The target is an RNA polymerase sigma-70 region 2 domain-containing protein from Streptomycetaceae.

Target sequence: MNIMTDSLGAGRSVPVAKKQTGIADLQSQYEGKVLALVVRDLAPVDPKAGEGIVMELVTRVWGMAERHAATAGRTTWAHLSWFAHHVVANRQQTAGC

Starting minibinder: MSRLDRREAFLAFLRLLRRAANSGYDEDEVRKLLDSFFKKFRSIFTPDELEFFVRAIMESFRRMKERRRQ

Predicted starting complex, target first:
């Protein structure tokens, strides 16, 4: 019980997820590359996918990046690449419905 | 130019890429279209970004053509 007052009481009551300082810089730096990866992986397997689907998947990549940064403290380009691949692969599985 | 403009440029390329694949364009024709389009936006894309984008889009085009040939 006592340990939480030192780590929680002074400034730890603010959720880390609300301090998304690294994500805005990542978006500025990598938004185009993430979009390109989503397009690269999606177009061959779903040639009818349009702007709305692409932007939905890109938004999911950034949501994953934000959650990962909140949990692990940092998100890198390697993580973004993985997230981009993942959202396309996952959509193809669920889009079959 | 904003991040929104960069995003819209890529989405226009997506539409162009799909049309080119359906219309029988070869790789050289698609590359020329991409180079011409990216010249307009060189002030908002770094050279490293442009090279990455061209490689990614050309790979996607090749995969689309490969699927259609088979």
């Amino acid at each position: 019980m006592n340990i939480m007052t030192d780590s929680l009481g002074a400034g730890r009551s603010v959720p880390v997820a609300k301090k998304q300082t690294g994500i805005a810089d990542l978006q500025s730096q990598y938004e185009g590359k993430v979009l390109a990866l989503v397009v690269r992986d999606l177009a061959p397997v779903d040639p009818k996918a349009g702007e709305g689907i692409v932007m939905e998947l890109v938004t999911r990549v950034w949501g994953m990046a934000e959650r990962h940064a909140a949990t692990a403290g940092r998100t890198t380009w390697a993580h973004l690449s993985w997230f981009a691949h993942h959202v396309v692969a996952n959509r193809q599985q669920t889009a079959g419905c | 130019m904003s991040r929104l403009d960069r995003r819209e440029a890529f989405l226009a390329f997506l539409r162009l890429l799909r049309r080119a694949a359906n219309s029988g364009y070869d790789e050289d024709e698609v590359r020329k279209l991409l180079d011409s389009f990216f010249k307009k936006f060189r002030s908002i894309f770094t050279p490293d970004e442009l090279e990455f984008f061209v490689r990614a889009i050309m790979e996607s085009f090749r995969r689309m053509k490969e699927r259609r040939r088979q």

All structures and binding outcomes here are computed predictions, and none has been measured experimentally.

The first variant, S60D, is predicted to bind worse than the starting design, which remains the template. Ser60, in the binder's third helix, lies against target Arg40 and hydrogen bonds to its backbone. Aspartate might seem a natural partner for arginine, but the variant has no reliable docking geometry. One possible cost is that aspartate is poorly suited to the middle of a helix.

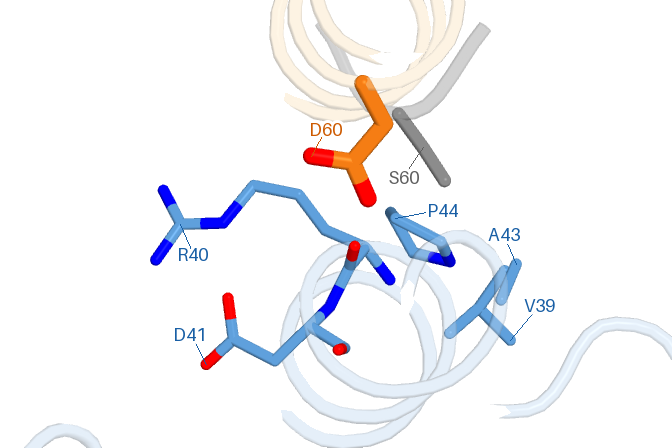
S60D laid onto the earlier pose near target Arg40 and Asp41, with the old side chain gray, the new one orange and target residues blue. The close-ups each come from a single predicted structure, whose polar contacts are dashed; only those that persist from model to model count as bonds in the text.

With L11V+L14F, predicted affinity increases. Both positions are in the binder's first helix. Leu14 touches only target Val39, whereas Phe14 also reaches Ala43, Ala49, Gly50 and Val54. The smaller Val11 keeps Leu11's contact with target Glu51 but gives up Met55. The aromatic ring probably fills this largely nonpolar patch better, although neither change is tested alone. This variant becomes the template.

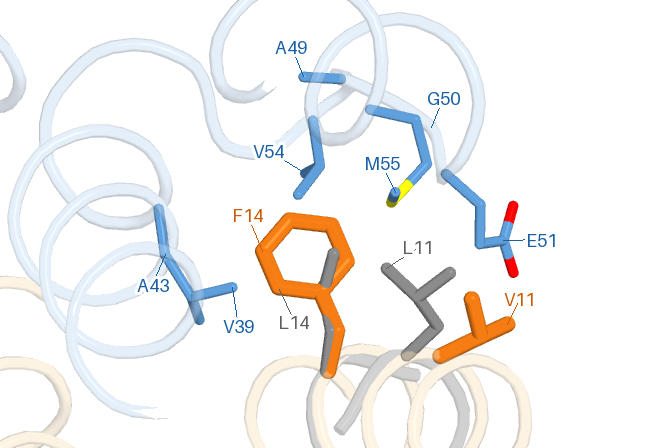
L14F and L11V with target Val39, Ala43, Glu51, Val54 and Met55.

R7F+F53M+S60D is expected to reduce affinity greatly. In the template, Arg7 forms a salt bridge with target Glu31 and rests on Met55, while Phe53 covers target Gly32, Lys33 and Ala36. Phenylalanine cannot replace that charge pairing, and Asp60 is already unfavorable by itself. With the complex too uncertain to interpret, the loss cannot be divided among the changes.

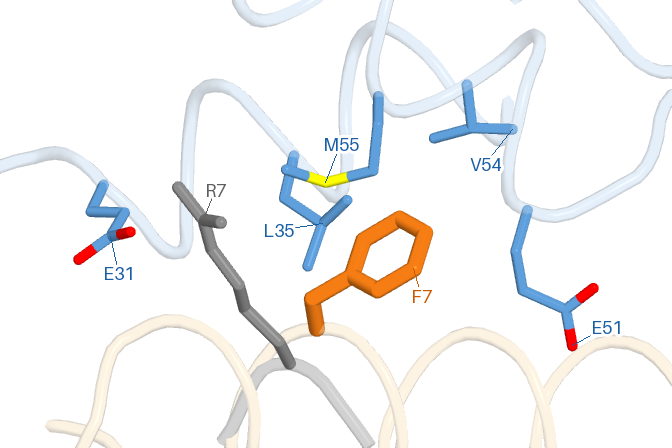
R7F near target Glu31, Leu35 and Met55.

L33A+K65A is expected to be a much weaker binder. Neither Leu33, in the binder's second helix, nor Lys65, in its third, touches the target consistently, and the variant finds no dependable pose. Lost contacts do not explain this. Trimming the leucine may loosen the core that holds the binding helices in place.

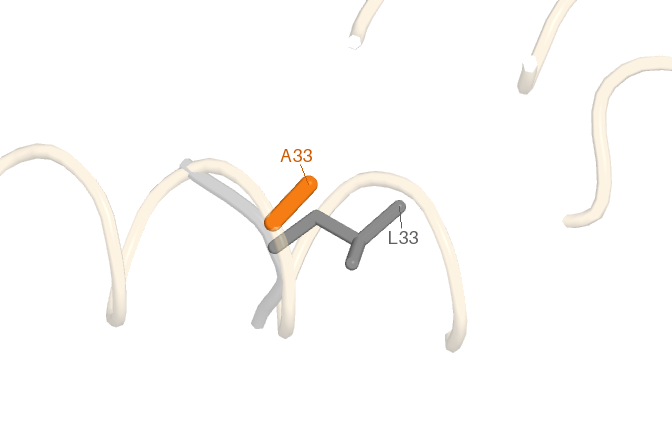
L33A laid onto the earlier pose, with no target residue close enough to draw.

For D48N+A56V, predicted binding is sharply reduced, and the binder's placement becomes uncertain. Both changes are in its third helix. Asp48 forms a salt bridge with target Lys33 that neutral asparagine cannot keep, and valine adds bulk where Ala56 meets target Arg40. The lost charge is a plausible cause, but the pair does not isolate it.

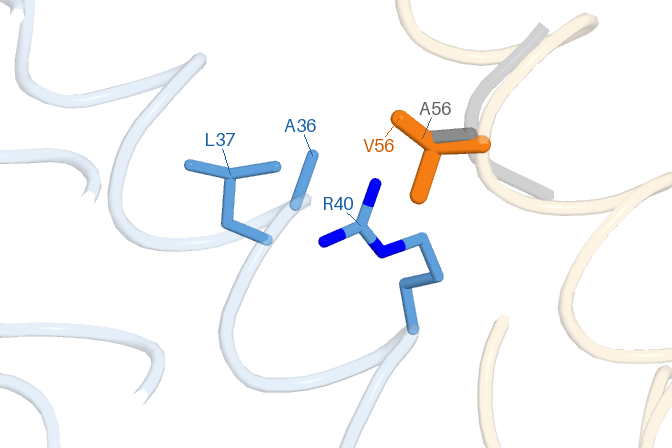
A56V beside target Ala36, Leu37 and Arg40.

E8R+F10K+F53M is predicted to bind worse. Binder Glu8 has no lasting target contact, but Phe10 and Phe53 both lie over the target helix around Gly32 and Ala36. Replacing both rings may leave that surface poorly covered in this template, and Arg8 adds positive charge to an already basic helix. No trustworthy pose is available to check either idea.

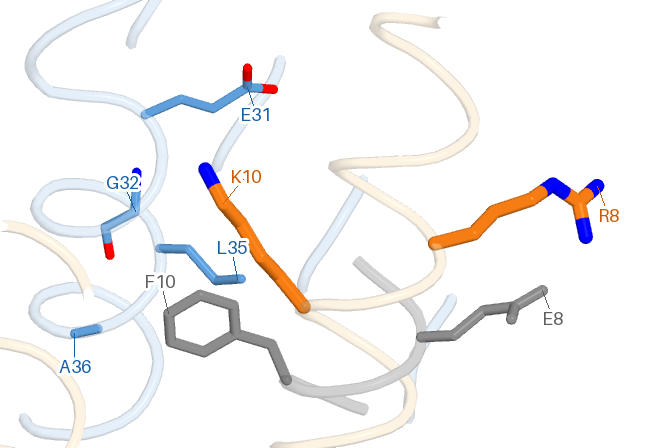
F10K and E8R near target Glu31, Gly32, Leu35 and Ala36.

L17Y+E49S+F53M is expected to enhance affinity. Binder Glu49 only grazes target Gly32, whereas the short Ser49 hydrogen bonds to the backbone of target Gln29. Met53 keeps Phe53's contacts with Gly32 and Ala36 but not Lys33, and Tyr17, like the leucine before it, only brushes Val39.

Elsewhere, binder Phe45 settles on target Gly32 and Phe14 reaches target Glu51, while Ser60 loses its hydrogen bond and Met64 leaves target Pro44. The new bond to Gln29 may help seat the start of the third helix, though the credit belongs to the set. Met53, present in two weaker variants, is evidently tolerable here. All three changes pass into the template.

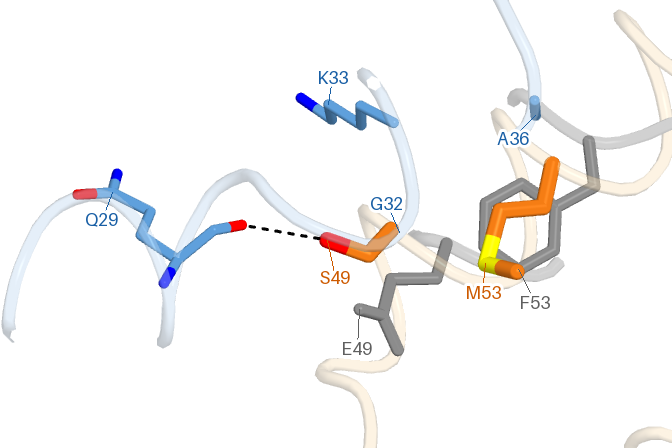
F53M and E49S with target Gln29, Gly32, Lys33 and Ala36.

F10K+L50Q improves predicted binding. Phe10 lies on target Leu35 and Val39 in the template. Lys10 keeps Leu35, adds Met55 and forms a salt bridge with Glu31, suiting a site where nonpolar surface borders an acid. Binder position 50 makes no persistent contact as either residue.

Binder Phe13 now covers target Leu35 and Ala36, and Tyr17 meets Ala43. In exchange, Val11 leaves target Glu51, Phe14 leaves Val39 and Arg67 loses its hydrogen bond to Pro44. Since Lys10 also appears in an earlier, weaker variant, its value probably depends on the surrounding residues. Both changes are carried forward.

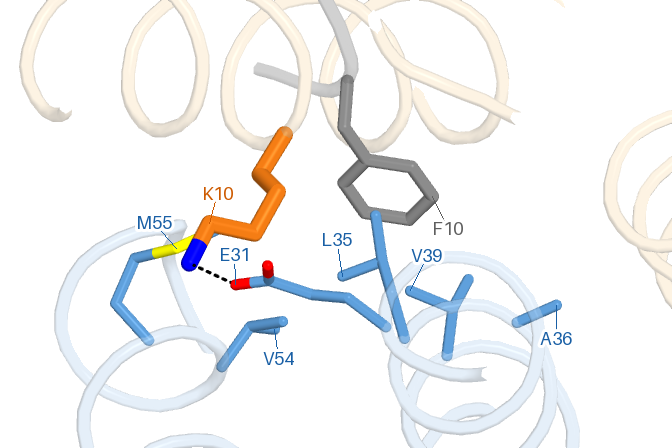
F10K with target Glu31, Leu35 and Met55.

Predicted affinity decreases steeply with F13Y+F45L+F52H. Tyr13 preserves the contacts with target Leu35 and Ala36, but Leu45, in a binder loop, no longer holds on to Gly32. Phe52 spans target Lys33, Ala36, Leu37 and Trp77, of which the smaller, more polar His52 retains only Lys33. Binder Met53 also comes off Ala36. Contacts gained nearby, including Tyr17 with target Arg40, apparently cannot make up for the lost hydrophobic packing.

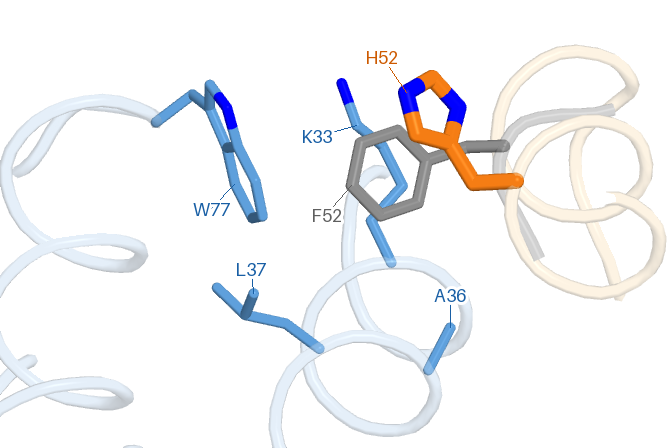
F52H with target Lys33, Ala36, Leu37 and Trp77.

S49N+F52W is expected to be a weaker binder. Asn49 keeps the hydrogen bond to target Gln29 and adds bonds to the backbone of Gly32 and Lys33. Trp52, however, touches only target Lys33 and Trp77, giving up Ala36 and Leu37. The larger ring may fit this patch less closely than phenylalanine, and the extra hydrogen bonds do not rescue the pair.

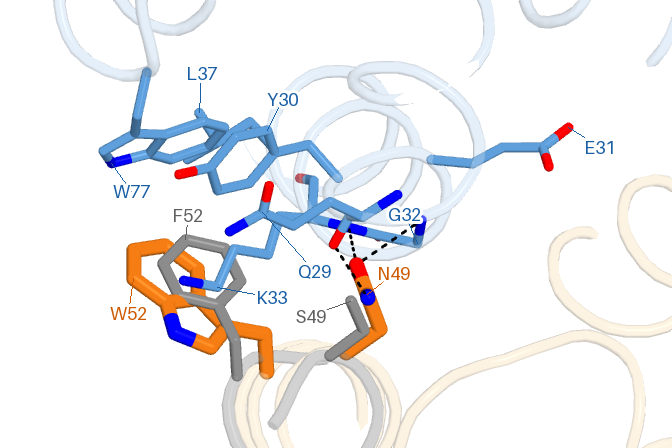
S49N and F52W with target Gln29, Gly32, Lys33, Leu37 and Trp77.

R18D leaves predicted binding about unchanged. Arg18, in the binder's first helix, hydrogen bonds to the backbone of Ala49 in a target loop. The shorter, acidic Asp18 has no stable contact, while Val11 regains target Glu51. The arginine's bond seems to contribute little overall, perhaps because water can readily replace it. The template keeps Arg18.

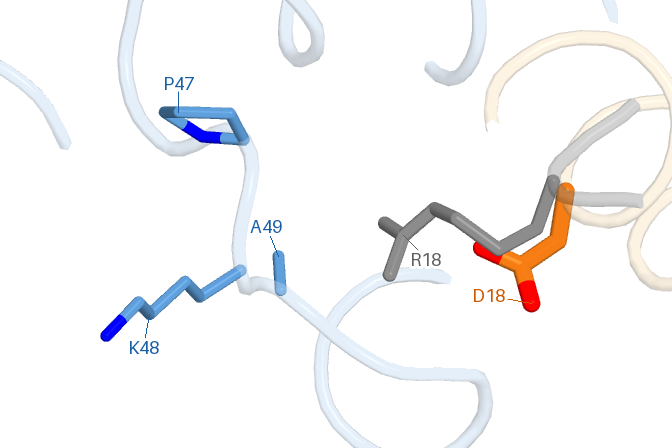
R18D near target Pro47, Lys48 and Ala49.

R6T+S49H is predicted to bind far worse. Binder Arg6 forms a salt bridge with target Glu31, which the short, neutral Thr6 scarcely reaches. His49 preserves the bond to target Gln29 and leans on Lys33, but Phe52 loses Ala36, even as Met64 gains Ala43. Both the missing charge and crowding at position 49 could contribute: Phe52 is also displaced from Ala36 when Asn49 is present, though there it is itself replaced by tryptophan.

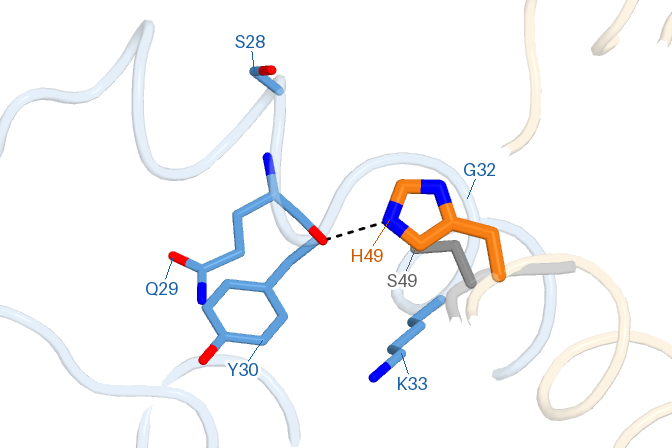
S49H with target Gln29, Gly32 and Lys33.

With A56V alone, predicted affinity increases. Ala56 touches only target Ala36 in this template, and valine extends the contact to Arg40. Binder Phe13 and Phe14 gain target Val39, and Tyr17 gains Arg40. Meanwhile, Phe52 leaves Trp77, Met53 leaves Ala36 and Glu59 loses its salt bridge with Arg40.

A little more nonpolar bulk seems to tighten the center of the interface. This suggests that the earlier loss with D48N+A56V comes from Asn48 or from the different template. Val56 is kept.

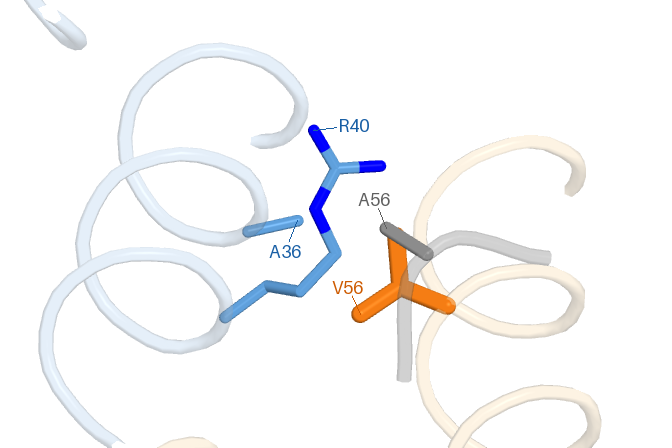
A56V with target Ala36 and Arg40.

D26T+S60D is expected to reduce affinity. Binder position 26 is in a loop and stays clear of the target as either residue. Ser60 no longer has a consistent contact, and Asp60 rests against target Arg40 without forming a salt bridge. Binder Phe52 regains target Trp77, while Phe13 loses Val39. The earlier result for S60D makes it the likelier cause.

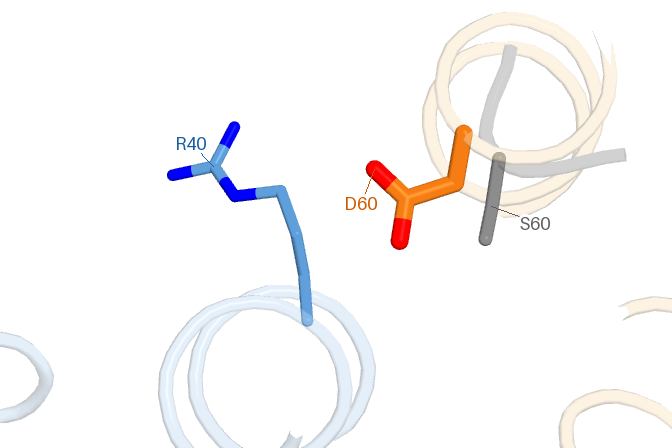
S60D beside target Arg40, in the variant that also carries D26T.

S60D by itself is again predicted to bind worse. Asp60 meets target Arg40 and Phe52 regains Trp77, so the added contacts do not explain the decrease. The aspartate may weaken its helix, or shed bound water without gaining a charge pair. Either way, it is enough to lower predicted affinity without Thr26.

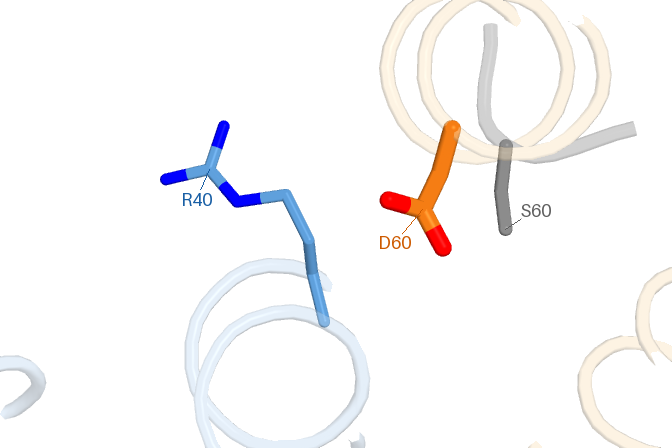
S60D as a single change beside target Arg40.

D26T+E51R makes essentially no difference to predicted affinity. Neither the loop position nor binder position 51, in the third helix, engages the target before or after the change. Even a charge reversal appears tolerable there, and the result further suggests that Thr26 is harmless. The template stays as it is.

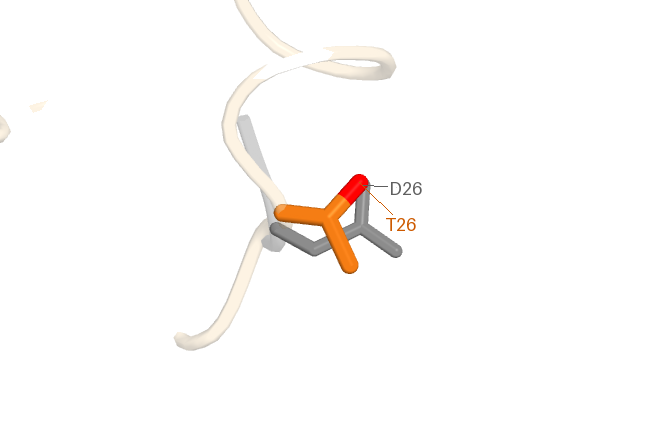
D26T, with no target residue near enough to draw.

F13M+T46V+F52I is expected to be a far weaker binder, with no well-defined complex. In the template, Phe13 covers target Leu35, Ala36 and Val39, Phe52 covers Lys33, Ala36 and Leu37, and the loop residue Thr46 rests on Gln29. The replacements are all hydrophobic, but probably cannot reproduce the broad faces of the rings. Valine also removes a hydroxyl that could cap the binder's third helix.

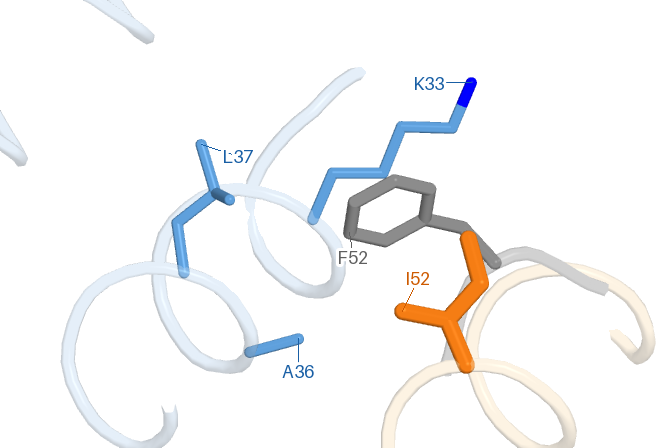
F52I near target Lys33, Ala36 and Leu37.

For L4R+K39R, predicted binding is about the same. Binder positions 4 and 39, in the first and second helices, have no sustained target contact with either the old or the new side chains. They probably face solvent, where arginine is easily accommodated. Neither change is adopted.

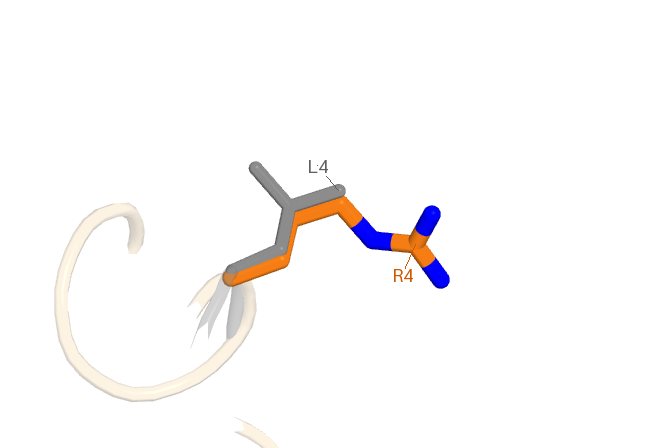
L4R, with no target residue within drawing range.

The best design carries F10K+L11V+L14F+L17Y+E49S+L50Q+F53M+A56V. It has a confidently modelled interface and is predicted to bind far better than the starting design.

Final sequence: MSRLDRREAKVAFFRLYRRAANSGYDEDEVRKLLDSFFKKFRSIFTPDSQEFMVRVIMESFRRMKERRRQ

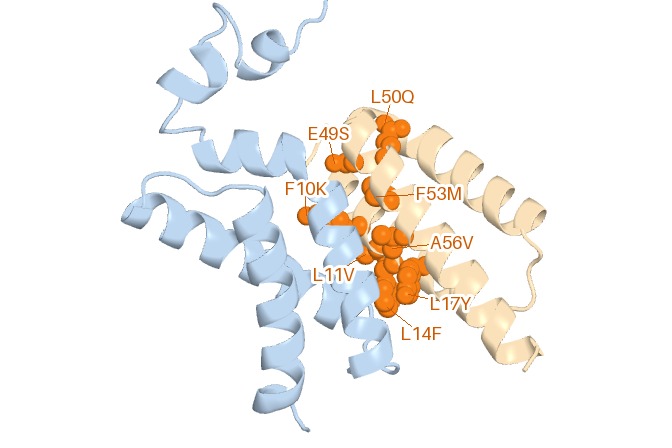
The final complex, with the target pale blue, the binder pale orange and side chains that differ from the start shown as orange spheres.

Against this target, the predictions favor close nonpolar packing along the helix running through Gly32, Leu35, Ala36, Leu37, Val39 and Arg40. Binder Phe13, Tyr17, Phe45 and Phe52 supply aromatic surface, with Met53 beside them, and Phe14 extends the packing to target Gly50 and Val54. Position 56 does better with valine than alanine, the only gain traced to a single change.

Around this center, the favored design matches the target's charges: binder Arg6 and Lys10 pair with target Glu31, Arg15 with Glu51, and Asp48 with Lys33. A small polar residue at binder position 49 suits the backbone of target Gln29. Binder positions 4, 18, 26, 39 and 51 appear tolerant.

The predictions most clearly disfavor aspartate at binder position 60, despite the nearby target Arg40. On the evidence of combined changes, they also argue against replacing Phe52, enlarging Ser49, removing the charge at positions 6, 7 or 48, and trimming residues such as Leu33 that may support the binder's fold.